An antibody Fv against a DUF721 domain

The target is a DUF721 domain-containing protein from Candidatus Kuenenbacteria, and the binder is an antibody Fv with a heavy chain (HC) and a light chain (LC). All structures and binding effects here come from computation, not experiment. Numbering runs sequentially along each chain, rather than by an antibody scheme.

Target: MFFTPINSILNKKFRDSPLAERITASLVCEEFDKIMFAVFGEKIVHKAQAMYLNNSVLTIASLSPIISQEIKLHELELIDKVNRKFQGEIVKRLRLLI

Starting design: VH: QVQLQESGPGLVAPSQSLSITCTVSGFPLRTSIINWVRQPPGKGLEWLGMIKANGKTTYNSALKSRLSISKDNSKSQVFLKMNSLHTDDTARYYCARYEAMALAYWGQGTTVTVSS VL: DIVLTQSPASLSASVGETVTITCRASGNILDTLAWYQQKQGKSPQLLVYYADSLLDGVPSRFSGSGSGTQYSLKINSLQPDDFGSYYCQHTFGKYTFGGGTKLEIK

Predicted complex (target, then binder):
């Protein structure tokens, strides 16, 4: 099992604050974008972006129906990879904005 | 290491059904997309269909009425069934893992001969 | 469904030559096209995805190009290991293959 530095930053005292919630959401979006780059490659990175995390639903903006379909096809894989980074079920669903 | 291995009956009589098993390892089947492709002797590749991570399937339109793809995540197995076989269904059958707009990993394939 | 027309169906060339194989789609496929190499008796192997992205480990003498309905695979300075069959594939929706091109040594 891999422990990530993000979990150590979000210790119990800090992670119960509204600020910690916003920091966590921003870090999840950043890591998700890295995961999309790793899975889909360089040419896709400018056509989709994780926007915000709310109630375990990660919203992704997409400029392409092809990229949207690829994200949907790989949804379970992408969710598994980001949740592994945060050692928890941080994301339960993806939502695509077209 | 990613591996896919097909296992099938070898010889099947016309009008009967074909069943092939794809056993996978080195990656989680639950989150993966698996495709089936066949190649008749001396001919080109023909896409048969796929099963998505969520279990939904898409098939080649010409063969859809005869095809069924299913899986068992706990056994890391994907199944292809084809009904009402003809001699021109004789082919090498492959399973392959879809990754980022391509079939990146292929099994070795299994040959099925449909003959009386 | 998209139909891919691959040409030529067969091609003879010498080691050291440069060859180009084409794939025409029946409609705009927006670069959702892959190229595969298949050597005699072996499984297909991915070379190019998304029209022009070369898979890691594939020699740089292979290159994909094209857009819309017209796509090509170019092989510079053919090597003995490059002879075999080549297939294009549409990789969105239903994953149709082209008819193939057999590349033989002259």
């Amino acid at each position: 099992m891999f422990f990530t530095p993000i979990n150590s930053i979000l210790n119990k005292k800090f992670r119960d604050s509204p600020l910690a919630e916003r920091i966590t959401a921003s870090l999840v979006c950043e890591e998700f974008d890295k995961i999309m780059f790793a899975v889909f490659g360089e040419k896709i990175v400018h056509k989709a972006q994780a926007m915000y995390l709310n109630n375990s639903v990660l919203t992704i903006a997409s400029l392409s129906p092809i990229i949207s379909q690829e994200i949907k096809l790989h949804e379970l894989e992408l969710i598994d990879k980001v949740n592994r980074k945060f050692q928890g079920e941080i994301v339960k669903r993806l939502r695509l904005l077209i | 290491q990613v591996q896919l291995q097909e296992s099938g009956p070898g010889l099947v009589a016309p009008s009967q059904s074909l069943s092939i098993t794809c056993t996978v390892s080195g990656f989680p089947l639950r989150t993966s997309i698996i495709n089936w492709v066949r190649q008749p002797p001396g001919k080109g590749l023909e896409w048969l269909g796929m099963i998505k991570a969520n279990g939904k399937t898409t098939y080649n339109s010409a063969l859809k009425s005869r095809l069924s793809i299913s899986k068992d995540n706990s056994k890391s197995q994907v199944f292809l069934k084809m009904n009402s076989l003809h001699t021109d269904d004789t082919a090498r059958y492959y399973c392959a893992r879809y990754e980022a707009m391509a079939l990146a990993y292929w099994g070795q394939g299994t040959t099925v001969t449909v003959s009386s | 469904d998209i139909v891919l027309t691959q040409s030529p169906a067969s091609l003879s060339a010498s080691v050291g030559e440069t060859v180009t194989i084409t794939c025409r789609a029946s409609g705009n496929i927006l670069d959702t096209l892959a190229w595969y190499q298949q050597k005699q008796g072996k499984s297909p192997q991915l070379l190019v995805y998304y029209a022009d992205s070369l898979l890691d480990g594939v020699p740089s003498r292979f290159s994909g190009s094209g857009s819309g309905t017209q796509y090509s695979l170019k092989i510079n300075s053919l090597q003995p290991d490059d002879f075999g069959s080549y297939y294009c594939q549409h990789t969105f929706g239903k994953y149709t293959f082209g008819g193939g091109t057999k590349l033989e040594i002259k």

The starting design sits on a mostly helical surface. HC Y98, in CDR-H3, hydrogen-bonds to target E70 and lies against target L73 and H74. CDR-H1 and CDR-H2 cover the target from L73 to D80, where HC R30 forms a salt bridge. LC Y50 and D52 meet target K43, while LC L30, T32 and F92 gather around target I66. Each new design is built on the best so far, called the template, and compared with it.

1. LC D52E, in CDR-L2, leaves computed binding about level. The aspartate forms a salt bridge with target K43, whereas the longer glutamate only brushes it. New contacts from HC M101 and LC Y50 to target I44 may offset the loss. The template stays.

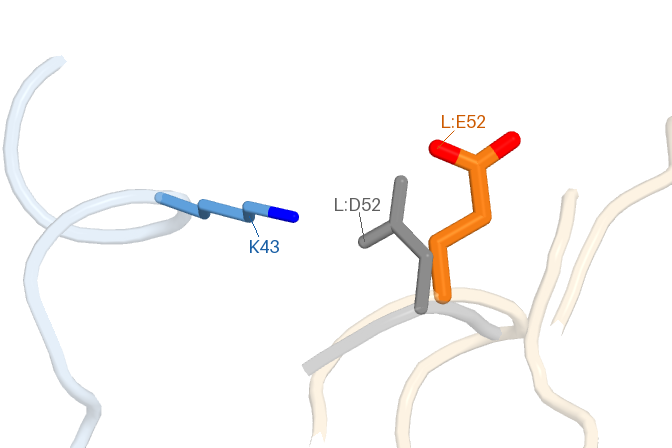
LC D52E beside target K43, with the old side chain in gray, the new one in orange and target residues in blue. Only one of the repeated predictions is pictured each time, with dashes for its possible hydrogen bonds; some don't hold up in repeat predictions, and the text doesn't count them.

2. With HC Y98R, the design is far less likely to bind, by the model. Arginine could in principle pair with target E70, but it lacks the flat ring that tyrosine lays against target L73 and H74. The complex cannot be placed reliably, so the new contacts are unknown, and the swap is dropped.

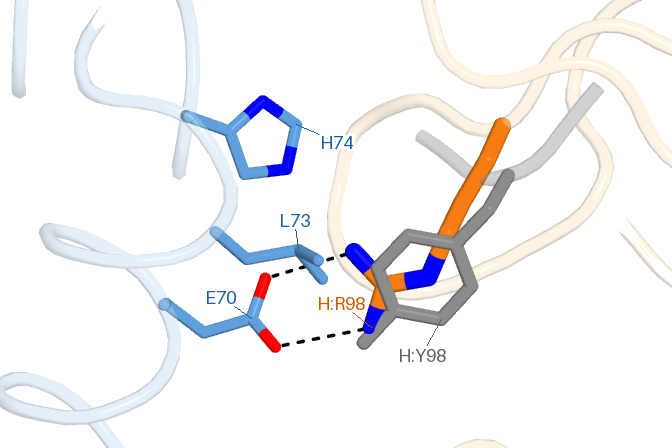
HC Y98R with target E70, L73 and H74.

3. HC A100K, in CDR-H3, ranks higher. Alanine rests against target F40, while lysine lightly skims the target from A38 to G41, and LC F92 loses contact with target Q69. Such faint contacts explain little, though a positive charge may suit the backbone carbonyls near the end of this helix. This design becomes the template.

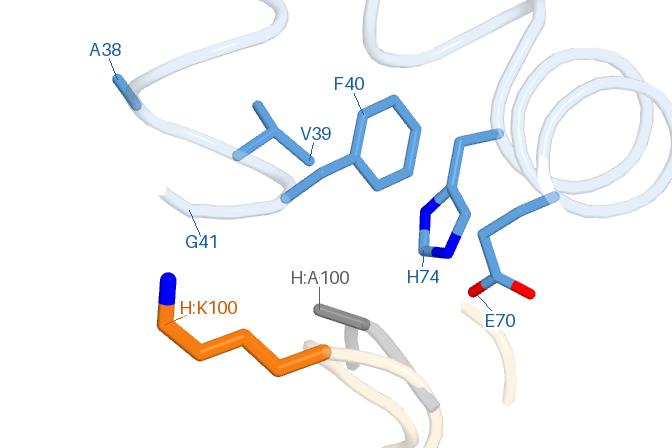
HC A100K with target A38, V39, F40, G41, E70 and H74.

4. Together, HC K52Q, HC K100R and LC L30F make no clear difference to predicted binding. HC Q52 still lies against target L73, and LC F30 against target I66. HC R100 hydrogen-bonds to the backbone of target A38, a firmer contact than lysine's, yet the set gains nothing overall. None of these swaps is kept.

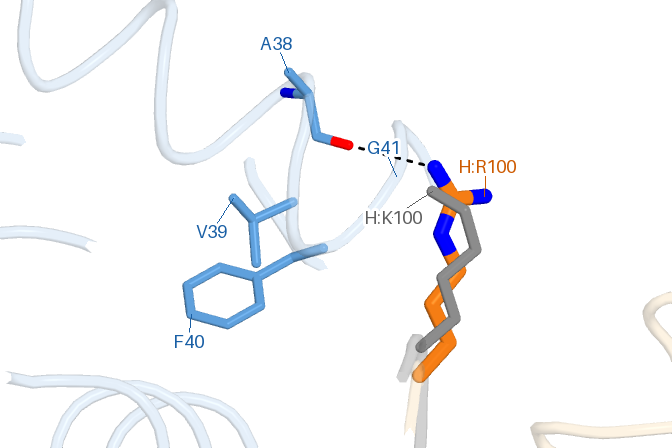
HC K100R with target A38, V39, F40 and G41.

5. HC N54D, LC L30Q and LC F92L are jointly predicted to stabilize the complex. HC D54 grazes target L76, where asparagine had no steady contact, and neighboring HC A53 settles against L76 too. LC Q30 keeps the contact with target I66, while LC L92 largely gives it up. Large hydrophobic groups thus seem dispensable at these LC positions, but no single swap can be credited. All three enter the template.

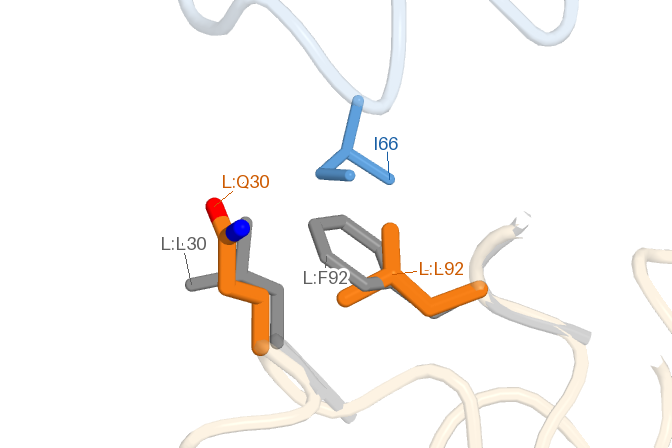
LC L30Q and LC F92L around target I66.

6. The design with HC T31K, HC Y98R and LC S53W ranks far lower. HC K31 keeps threonine's contacts with target L76, E77 and D80, and LC W53 spreads over target K43, I44 and K47, where serine only skimmed K43. HC R98 now forms a salt bridge with target E70 but loses tyrosine's contact with H74, and the bridge from HC R30 to target D80 disappears. Given design 2, Y98R is the likeliest cause, and the added contacts do not compensate. The template is unchanged.

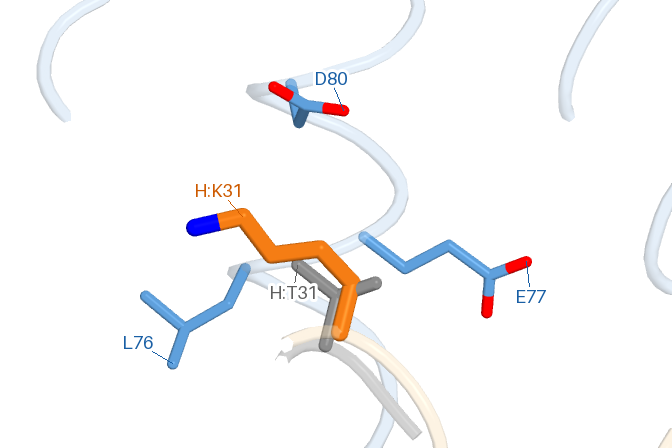
HC T31K with target L76, E77 and D80.

7. Combining HC A53P with LC Y50H gives about the same rank. Proline leaves target L76 and only brushes L73. Histidine loses tyrosine's contact with target I44 and its hydrogen bond to K47, but stays against K43 and makes a hydrogen bond to it involving the backbone. A smaller polar ring appears tolerable here, at least in this pairing. Neither swap is carried forward.

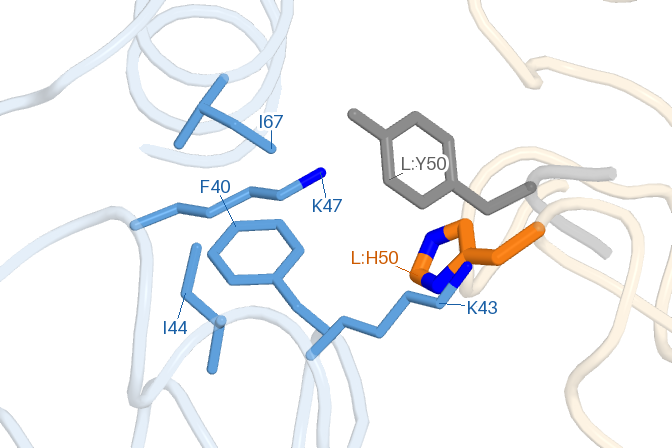
LC Y50H with target F40, K43, I44, K47 and I67.

8. Computed binding goes down sharply with HC Y98L, LC Y49Q and LC Y50F. In the template, these tyrosines respectively hydrogen-bond to target E70, skim target F40 and G41, and hydrogen-bond to target K47. Neither leucine nor phenylalanine has a side chain that can supply such bonds. No dependable structure emerges, the blame cannot be divided, and the template stands.

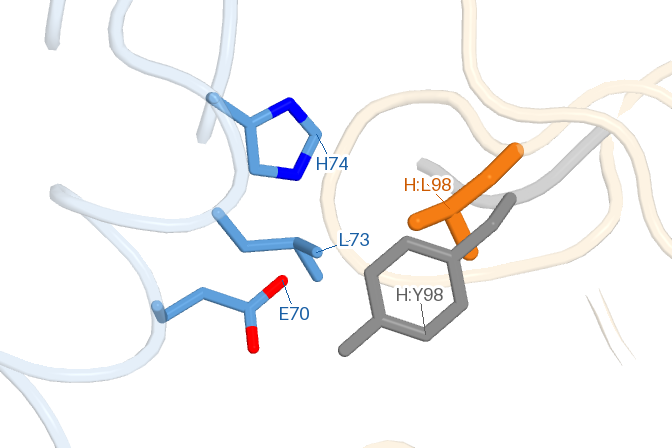
HC Y98L with target E70, L73 and H74.

9. HC R30K, T31L and R97S yield what is expected to be a weaker binder. In the template, HC R30 pairs with target D80 and HC R97 with target E77. Both salt bridges go, as lysine only grazes target L76 and serine finds no steady partner. HC L31 retains threonine's contacts, while LC T32 loses target I66. The lost charge pairs on this acidic stretch are a plausible cause, and the swaps are set aside.

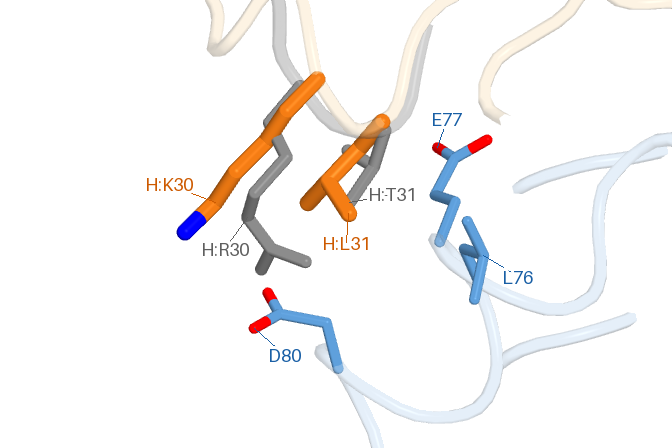
HC T31L and HC R30K with target L76, E77 and D80.

10. HC M101N, in CDR-H3, is predicted to destabilize the complex greatly. Methionine lies against target I44 and E70. The shorter asparagine adds a hydrogen bond to E70 but no longer reaches I44. A polar bond is apparently a poor exchange for flexible, nonpolar bulk at this spot, so methionine stays.

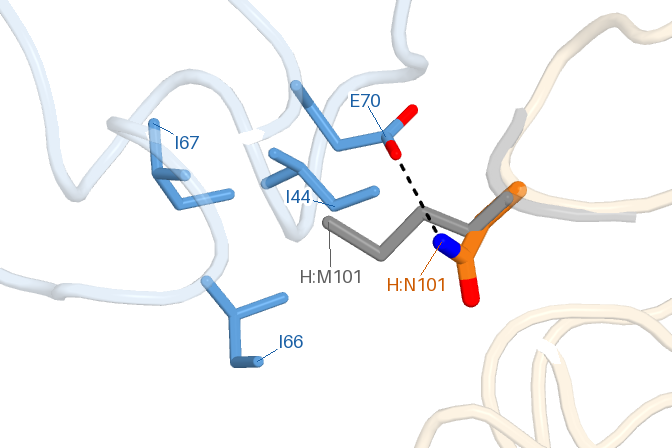
HC M101N with target I44, I66, I67 and E70.

11. With LC Y49L and Y50F, the design ranks lower. Leucine at framework position 49 loses the light contact with target F40 and G41. LC F50 stays against target K43 but loses I44 and, lacking a hydroxyl, the bond to K47. HC K100 also trades a hydrogen bond to the target A38 backbone, present in the template, for contact with V39. Either swap could be responsible, and neither is kept.

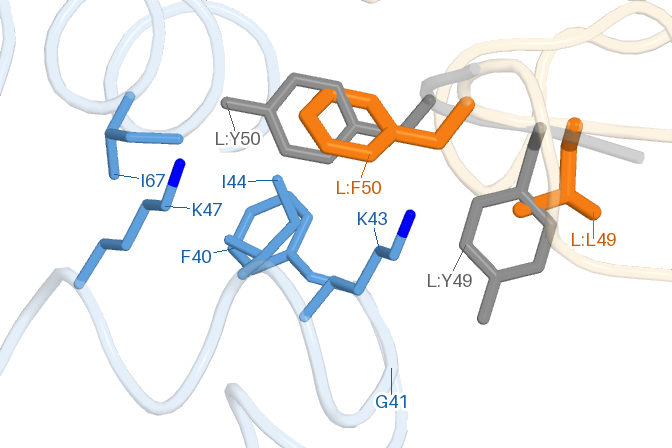
LC Y50F and LC Y49L with target F40, G41, K43, I44, K47 and I67.

12. HC Y98Q is expected to be a much weaker binder. Glutamine can donate a hydrogen bond, as tyrosine does to target E70, but offers no ring to cover target L73 and H74. Its placement is too uncertain to read. Polarity alone seems insufficient, and the template remains.

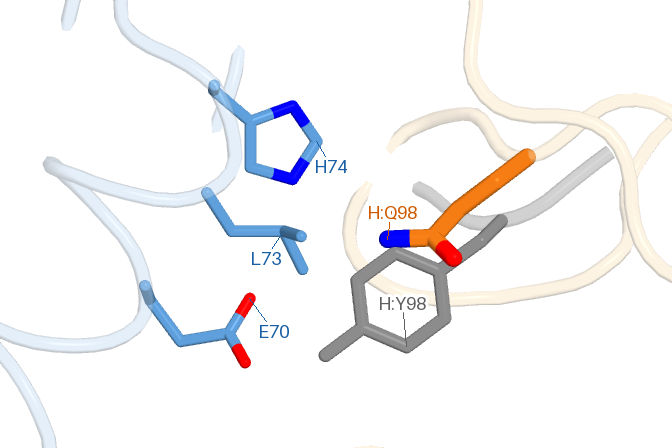
HC Y98Q with target E70, L73 and H74.

13. Pairing HC Y98F with LC Y50F makes binding far less likely, by the model. Both rings remain, but the hydroxyls that bond to target E70 and K47 are gone. There is no trustworthy structure to show which loss matters more, and both swaps are discarded.

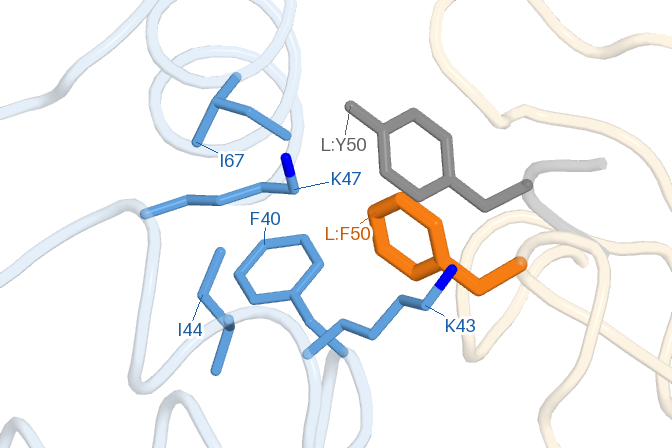
LC Y50F with target F40, K43, I44, K47 and I67.

14. Computed binding goes up with HC T31S and E99I. Serine keeps target L76 and E77 but lets go of D80. Isoleucine nestles against target V39, which glutamate hardly reached. HC K100 gains a backbone-to-backbone hydrogen bond with V39, and LC Y49 and Y50 close on target G41 and K47 respectively, though HC Y98 loses target H74. A nonpolar partner for the valine may explain the gain, but its effect is not isolated. Both swaps join the template.

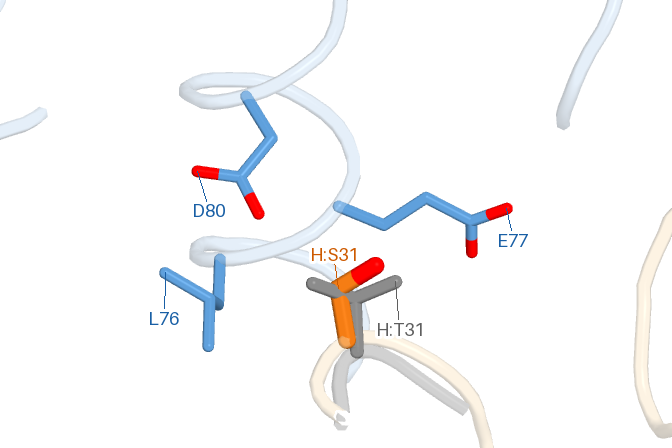
HC T31S with target L76, E77 and D80.

15. HC Y98F on its own ranks far lower. Tyrosine hydrogen-bonds to target E70 and rests against E70 and L73, while phenylalanine only brushes target L73 and H74. The side chains differ by just a hydroxyl, which suggests that the bond to E70 holds the ring in place. The template keeps its tyrosine.

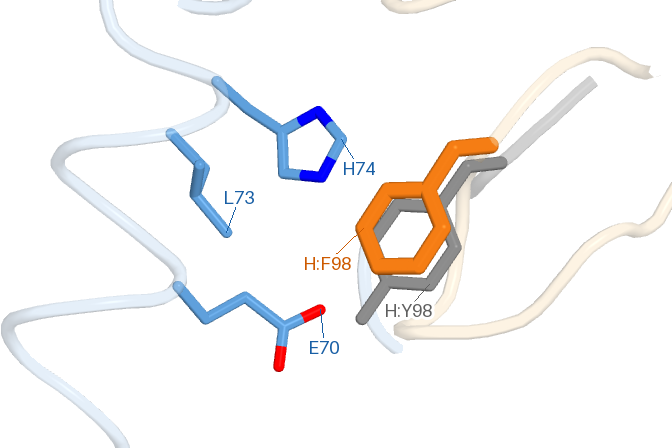
HC Y98F with target E70, L73 and H74.

The best design is design 14, which carries HC T31S, N54D, E99I and A100K with LC L30Q and F92L. It ranks far higher than the start, and its interface is predicted with confidence.

Final design: VH: QVQLQESGPGLVAPSQSLSITCTVSGFPLRSSIINWVRQPPGKGLEWLGMIKADGKTTYNSALKSRLSISKDNSKSQVFLKMNSLHTDDTARYYCARYIKMALAYWGQGTTVTVSS VL: DIVLTQSPASLSASVGETVTITCRASGNIQDTLAWYQQKQGKSPQLLVYYADSLLDGVPSRFSGSGSGTQYSLKINSLQPDDFGSYYCQHTLGKYTFGGGTKLEIK

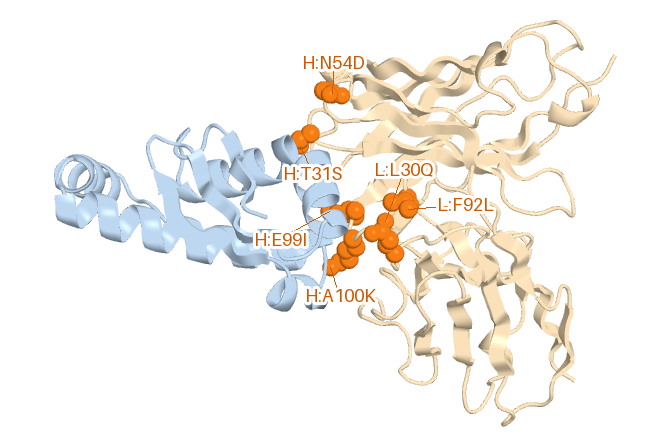
The whole final complex, with the target in pale blue, the binder in pale orange and side chains that differ from the start as orange spheres.

The predictions favor an interface centered on CDR-H3. HC 98 needs tyrosine, apparently for both its ring against target L73 and its hydroxyl at E70, and HC 101 prefers methionine to a short polar amide. Lysine at HC 100 suits the target backbone at A38 and V39. With less certainty, since these positions changed only in groups, the predictions favor a nonpolar HC 99 beside target V39, arginines at HC 30 and 97 facing target D80 and E77, and tyrosines at LC 49 and 50 along target G41 to K47. LC 30 and 52 appear more forgiving. The swaps to avoid are those that replace HC Y98, trade HC M101 for a small polar residue, or strip both salt bridges from the target's acidic stretch.